Designing a minibinder against a Crocinitomicaceae GAF domain

The target, a GAF domain-containing protein from a Crocinitomicaceae bacterium: MTTKSALYKNLLTDIENIIDDSVPTFTNLGNITALVKERFKWFWVGFYKVNGEELILDAFQGSPACVRIAKGKGVCGKSWKENKSFIVKDVSLFKGHIACNPNSKSEIVIPIFNKRKEVVYVLDIDHDKINAFNKEDEINLRLINKLILEIV

The starting design, an 89-residue minibinder: GFFFDDDDDRDDDDGDDDDDDEDEDDYDESDDGDDIREIIIYILEYLIMLLVKLKKKNKNNPRAAKILDELYDIVLELLIELMEEEESN

The two are predicted to dock like this:
Amino acid sequence: MTTKSALYKNLLTDIENIIDDSVPTFTNLGNITALVKERFKWFWVGFYKVNGEELILDAFQGSPACVRIAKGKGVCGKSWKENKSFIVKDVSLFKGHIACNPNSKSEIVIPIFNKRKEVVYVLDIDHDKINAFNKEDEINLRLINKLILEIV
Amino acid sequence: GFFFDDDDDRDDDDGDDDDDDEDEDDYDESDDGDDIREIIIYILEYLIMLLVKLKKKNKNNPRAAKILDELYDIVLELLIELMEEEESN
């Protein structure tokens, strides 16, 4: 097991223990972003919520970011439109990248689906170094999103 | 500022009825192996979630918690191997 794998296992356990289905989803997502930011010290961690034809900034940790992202635009909009995760090793090479965080160099975006297989949120994580995310991150973040599905 | 490619503001062909909600249908059903792989990925992810819940439920039983923890590690290794193999293919 890698050191990162151990961090994800502990994080998943801690998220399961702190999720409270008696409070608004936003409150739980706030705690989740705080835990992820605390444990990995990543540059920016946040959720965008689907609202009509755009993503609206929801709970996050880090610098202020774009509040609205159109479907199909940027990494988050593409993740929503294409219903798939994106690992962007270098944001300067991603066509149509939206630079909400000017110091962002790499990014991972994971969509969250409802029971009808529709994207309802995207999880967006930015790093200030290139090539910060890989398949292991995608796999483990998908597992975290499975916990989030239970409260969305 | 931000640069966007222009949205496709015109098609050259006449839109048939209801072509506007034609999502990009990238399904190239190359073979049944991809479907089975996705099913297995779903099952392994679901199993991870179940193991986490069972570990929480059995937190006062150290032997059960240890076994569940070891199963988690095995399932996660399989999931990583399966998903990395997909990327290389």

The site is mostly helical. Target L12, I139, L143 and L147 form a hydrophobic surface, bordered by basic K9, K135, R142 and K146, acidic E16, E136 and E150, and polar S5 and N140. The binder's first helix meets it with E45, I48, M49, V52, K53 and K56, and the second with D69, Y72, D73, L79, I80, M83 and E84. From here on, target residues are labelled as such; all others are the binder's.

Every structure and outcome here is a model's prediction, untested by experiment. Each mutant is built on and compared with the current lead, initially the starting design.

1. D7S with M83E leaves the ranking about level, so the lead stays. Loop position 7 has no stable target contact either way. M83 packs against target K135, I139 and R142; glutamate keeps the first two contacts and forms salt bridges to target K135 and R142. It also approaches acidic target E138, and K53 loses its bridge to target E150, so gains and losses may cancel.

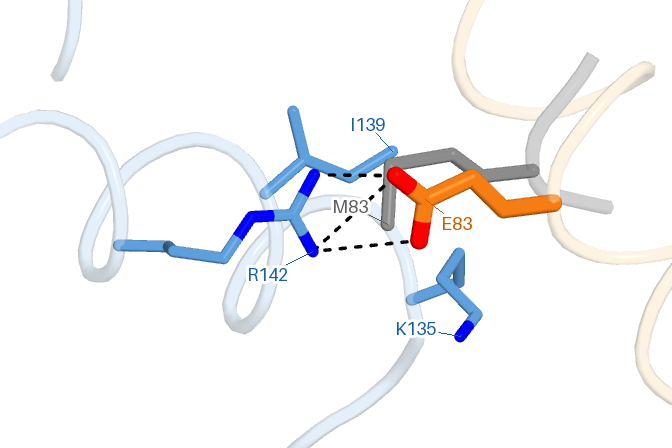
M83E beside target K135, I139 and R142, with the old side chain gray, the new one orange and target residues blue. Dashes in these pictures mark polar contacts in a single prediction; only those that persist from model to model count as bonds in the text.

2. The mutant carrying E45S, D69E and D73L ranks far lower. No reliable binding arrangement emerges, so only the old contacts offer clues. E45 pairs with target R142 and K146, while D69 and D73 both pair with target K9. Removing two of these three acids plausibly weakens the charge match.

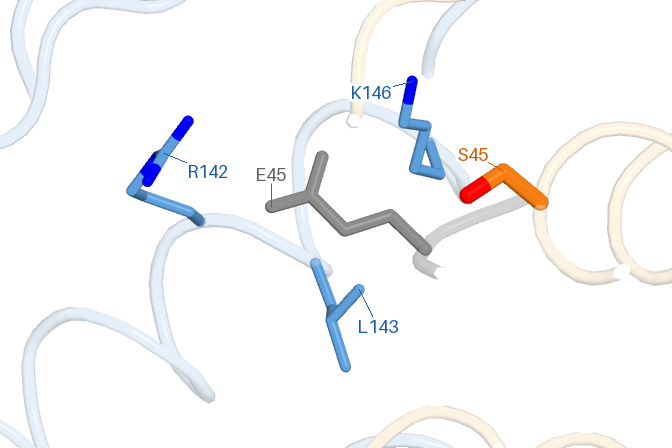
E45S with target R142, L143 and K146.

3. Together, D25R, I48L and I80L rank higher and become the current lead. Position 25 makes no lasting contact, and L48 touches target L143 as isoleucine did. L80 extends its packing from target I139 to target K135 and E136. As the binder shifts, Y72 gains a hydrogen bond to target N140 and contact with target L143, while E45 leaves target L143 and K146. Broader packing by the second helix may explain the gain, though no replacement is isolated.

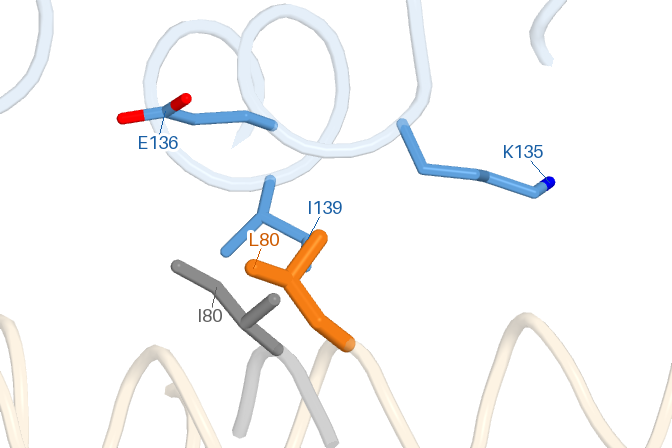
I80L with target K135, E136 and I139.

4. Combining E45K, L76N and M83F is predicted to be very harmful, and the complex cannot be modelled with confidence. In the lead, E45 pairs with target R142, L76 rests on target E136 and I139, and M83 on target K135 and I139. A reversed charge, a polar group in place of leucine and a rigid ring could each contribute.

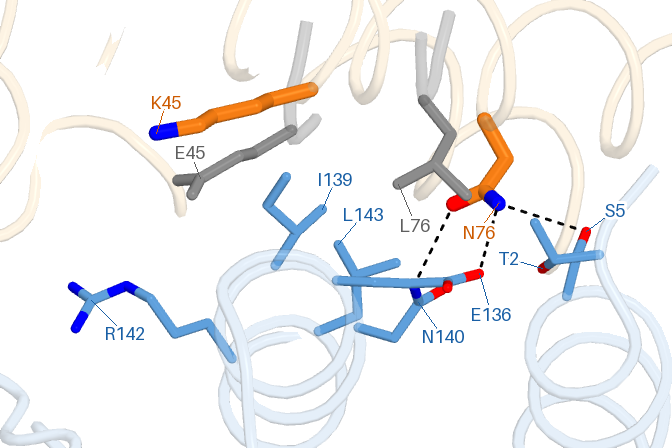
L76N and E45K near target E136, I139, R142 and L143.

5. M49Q plus L80W ranks much lower. Glutamine keeps methionine's contact with target K146. Tryptophan retains target K135 and E136 but loses target I139, and the shifted binder gives up a salt bridge between K53 and target E16. The indole may fit poorly here, or position 49 may miss its hydrophobic side chain.

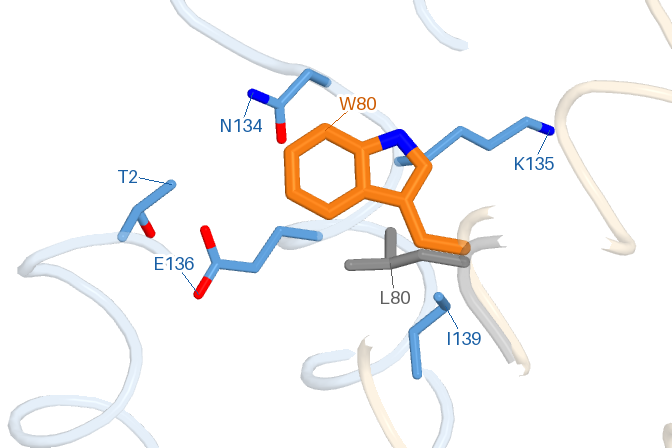
L80W with target K135, E136 and I139.

6. With M49K and L80F, the ranking drops sharply. The binder docks differently: K49 leaves target K146, pairs with target E150 and comes near the like charge of target K115. F80 trades target K135 and E136 for target N140 and L143, keeping target I139. A new salt bridge is no guarantee of improvement when the whole arrangement changes.

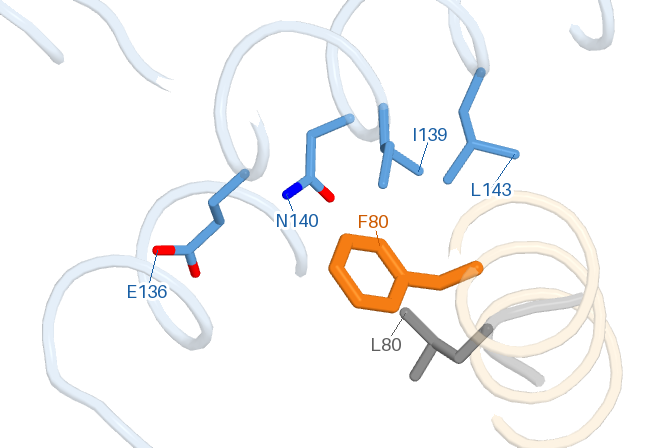
L80F near target E136, I139, N140 and L143, with the old binder superimposed on the new pose.

7. E45A, D69N and L80F are jointly predicted to be strongly harmful. Again the binder takes a different orientation, with F80 against target I139 and N140. A45 cannot form the bridge to target R142, and N69 no longer holds contact with target K9. Phenylalanine is common to both reoriented mutants, which makes it a suspect without proving it responsible.

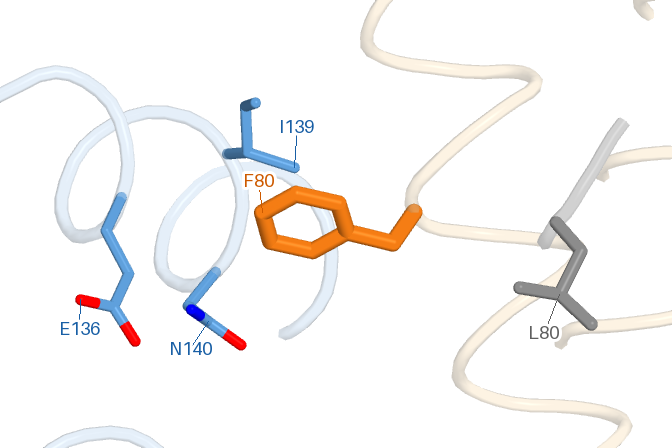
L80F near target E136, I139 and N140, with the old binder overlaid on the new pose.

8. The pair D73L and L76N ranks well below the lead. L73 touches target M1 and S5 but lacks aspartate's hydrogen bond to that serine and its salt bridge to target K9. N76 exchanges packing on target E136 and I139 for hydrogen bonds to target S5, E136 and N140. Polar groups must shed water to form such bonds, so these may not repay the lost packing and charge pair.

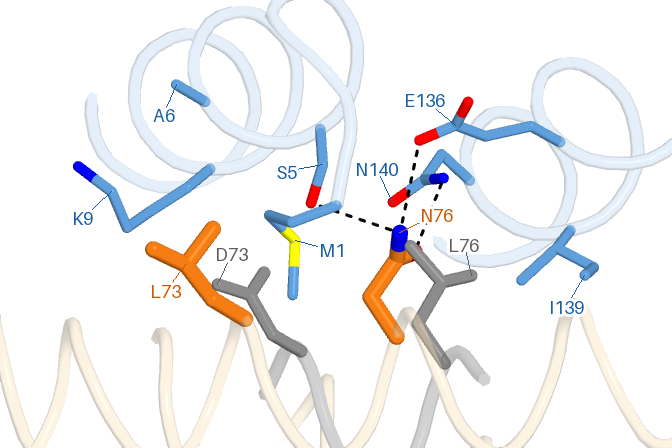
L76N and D73L among target M1, S5, K9, E136, I139 and N140.

9. D69E with L80R ranks lower. The longer E69 adds a salt bridge to its contact with target K9, but R80 keeps only target I139 of leucine's three partners. E45 regains target L143 and K146, while Y72 loses target N140 and L143, and K53 loses target E16. Arginine forms no bridge to target E136, so its charge may bring cost without benefit.

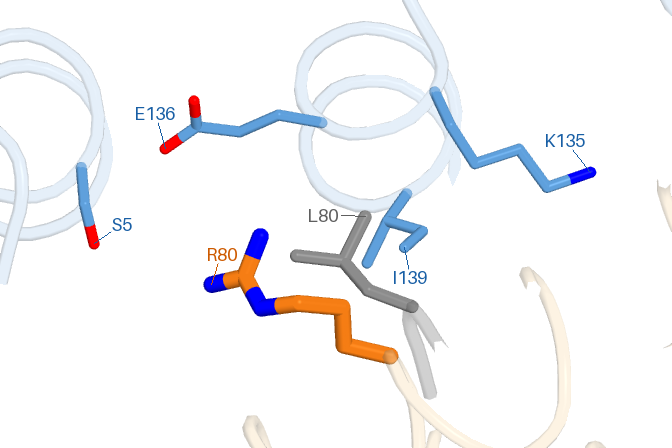
L80R with target S5, K135, E136 and I139.

10. The prediction for E45A with R63K is severely harmful. Neither residue at 63 has a consistent target contact. Alanine only grazes target L143, whereas glutamate paired with target R142, and the binder slides enough to separate K53 from target E16. Since R63K is conservative, losing the acid at 45 is the likelier cause.

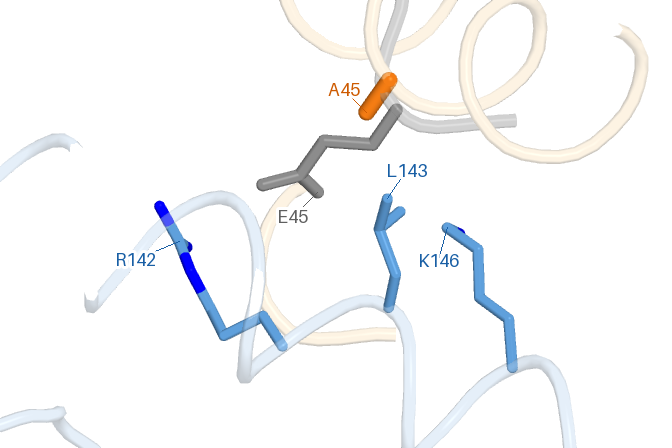
E45A with target R142, L143 and K146.

11. Introducing V52A and M83D puts the mutant far lower, with no dependable model of the complex. V52 had packed against target L12, and M83 against target K135 and I139. Both replacements shorten the side chain and probably sacrifice packing; aspartate may lack the reach that glutamate showed in mutant 1.

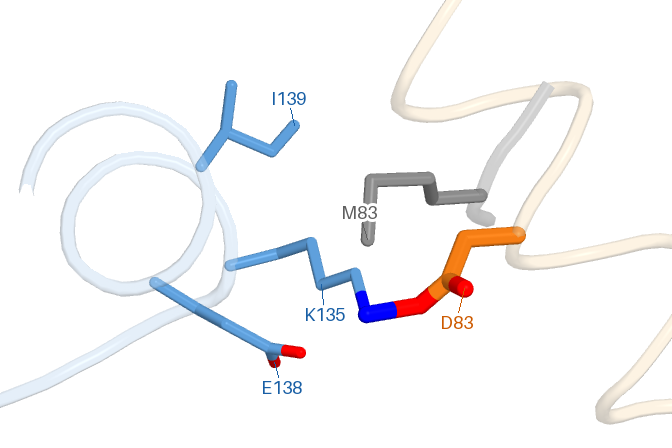
M83D with target K135, E138 and I139.

12. L80Y and M83E rank higher together, giving a new current lead. Y80 gives up target K135 but keeps packing on target E136 and I139, and hydrogen-bonds to target S5, E136 and N140. E83 preserves methionine's packing and adds salt bridges to target K135 and R142. E45 recovers target L143 and K146, although Y72 and D73 lose hydrogen bonds. Tyrosine's hydroxyl, absent from phenylalanine, seems suited to this polar edge. M83E was neutral in mutant 1, hinting that Y80 matters, but the background differed and the two may cooperate.

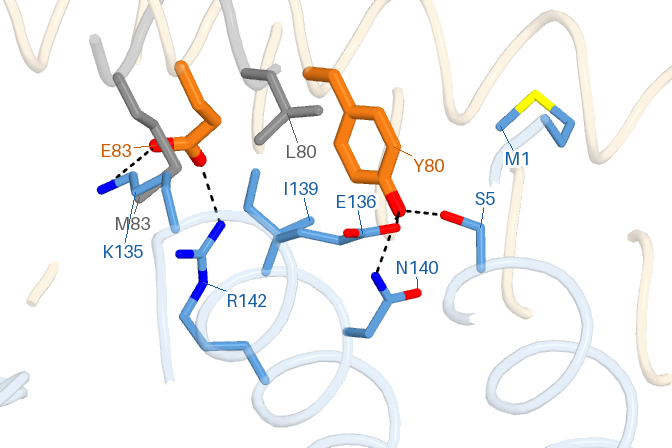
L80Y and M83E among target S5, K135, E136, I139, N140 and R142.

13. L48W, L76T and E83W bring a steep fall in rank. W48 spreads from target L143 onto target L12 and L147, while T76 loses leucine's contact with target M1 and just brushes target L143. W83 lies against target I139, R142 and L143 without glutamate's salt bridges, and E45 loses its own bridge to target R142. The bulky rings may displace the helices at the expense of charge pairing.

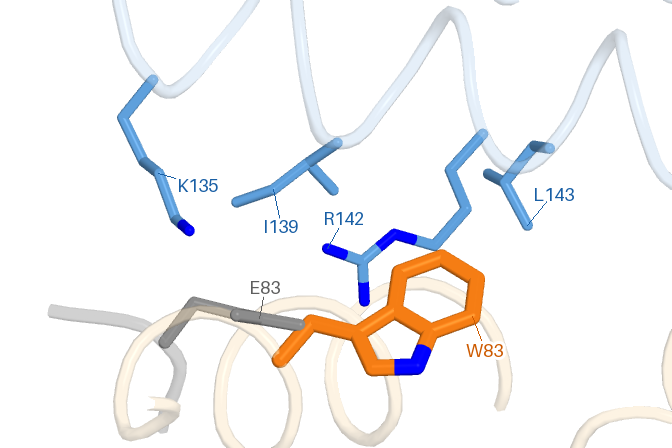
E83W with target K135, I139, R142 and L143.

14. V52H alongside E83I is predicted to be harmful. Histidine keeps valine's contacts with target L12 and E16, reaches target T13 and hydrogen-bonds to target E16. Isoleucine still packs on target K135 and I139 but cannot form salt bridges. Their loss is a plausible cause, as is crowding at 52, since Y72 also leaves target L12.

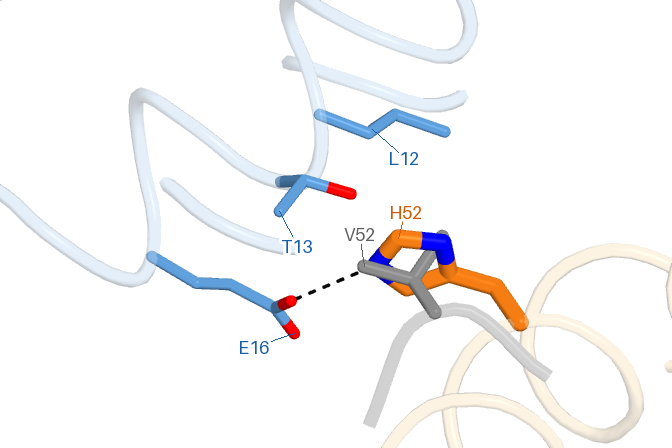
V52H with target L12, T13 and E16.

15. V52L and D69N are predicted to be harmless but no improvement, and are not kept. Leucine holds target L12 while losing target E16, and asparagine turns the salt bridge with target K9 into a hydrogen bond. K53 loses its bridges to target E16 and E150, and K56 its hydrogen bond to the backbone of target E16. These polar contacts appear dispensable here.

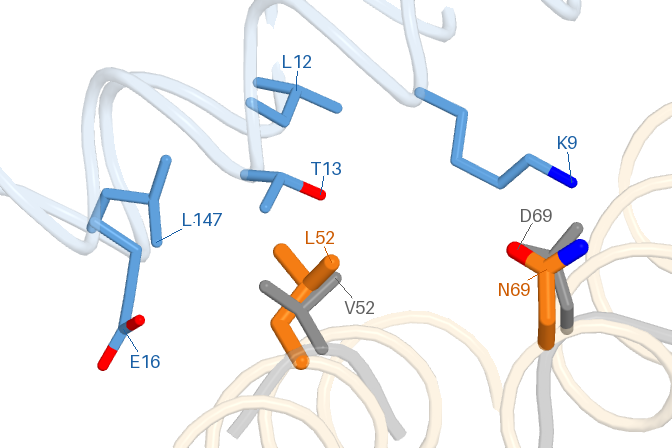
V52L and D69N near target K9, L12, T13 and E16.

16. The ranking hardly moves with D21I, D23I and D26P, and the lead stands. Positions 21 and 23 lie in a loop and 26 in the first helix. None has a persistent target contact before or after, which fits the neutral result despite a shift in the binder's placement.

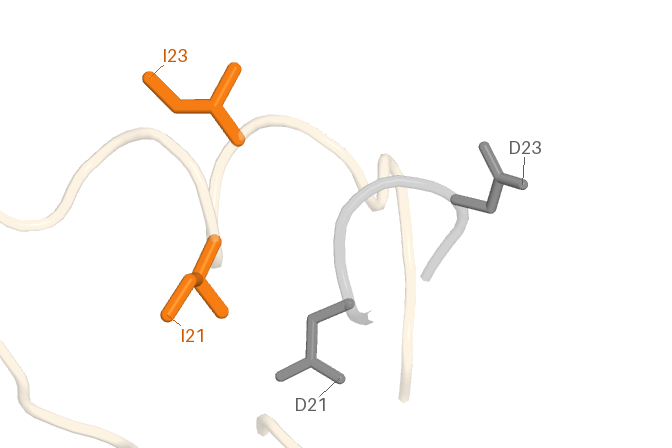
D21I and D23I, with the old binder superimposed on the new pose and no target residue close enough to draw.

17. A mutant with I41Y, E45R and K53R ranks lower. Y41 hydrogen-bonds to target R142, which isoleucine scarcely reached, and R53 keeps the bridge to target E150 but not target E16. R45 still packs on target L143 and K146, yet now sets a positive charge beside target R142 and K146. E83 also loses its bridge to target R142. Repulsion probably outweighs the new hydrogen bond.

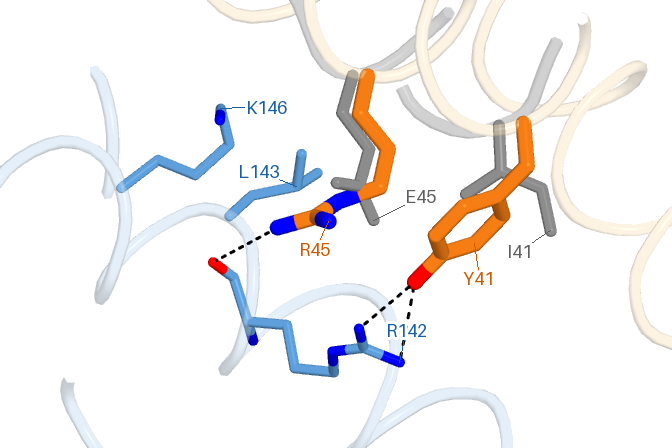
E45R and I41Y with target R142, L143 and K146.

18. D21I with E22Y ranks about the same and is not adopted. Neither loop position engages the target, old or new. Elsewhere, Y80 gains packing on target S5 and E87 on target K135, with no evident benefit.

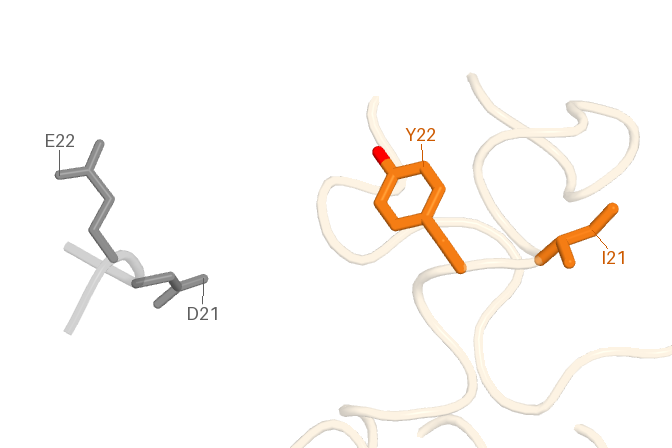
D21I and E22Y, with the old binder overlaid on the new pose and no target residue near enough to show.

The best design is mutant 12, which ranks above the start and has a confidently predicted interface. It carries D25R, I48L, L80Y (originally I80) and M83E.

Its sequence: GFFFDDDDDRDDDDGDDDDDDEDERDYDESDDGDDIREIIIYILEYLLMLLVKLKKKNKNNPRAAKILDELYDIVLELLYELEEEEESN

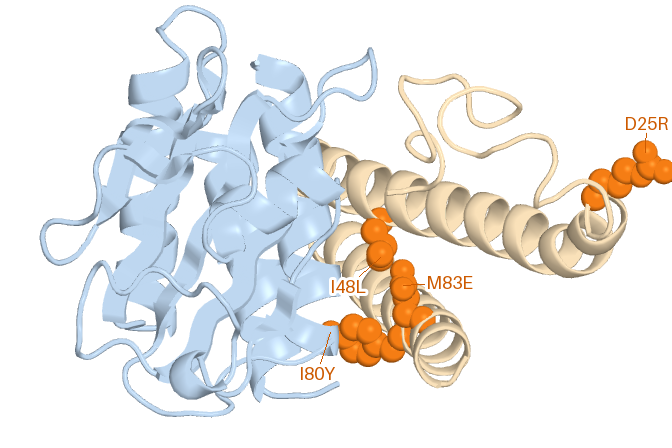
The final complex, with the target pale blue, the binder pale orange and side chains that differ from the start as orange spheres.

The predictions favor a hydrophobic center with matched charges around it, although every mutant combines replacements and single-position preferences remain inferences. L48, M49, V52, Y72 and L79 cover target L12, I139, L143 and L147. Moderate hydrophobic side chains suit 48, 49 and 52, with leucine tolerated at 52. Leucine is also preferred at 76, where every mutant with a polar replacement ranks far lower.

At the border, the predictions favor glutamate at 45 for target R142 and K146; all mutants that remove it rank lower. Position 83 suits a long, flexible side chain, with glutamate both packing and pairing with target K135 and R142. Tyrosine at 80 combines packing on target I139 with hydrogen bonds to target S5, E136 and N140. Aspartate at 73, facing target K9, looks worth keeping, while the salt bridges from 69 and 53 seem less essential.

The predictions argue against positive charge at 45, polar residues at 49, phenylalanine, tryptophan or arginine at 80, and large rings or a short acid at 83. Replacements in the loop around 21 to 23 offer no predicted gain.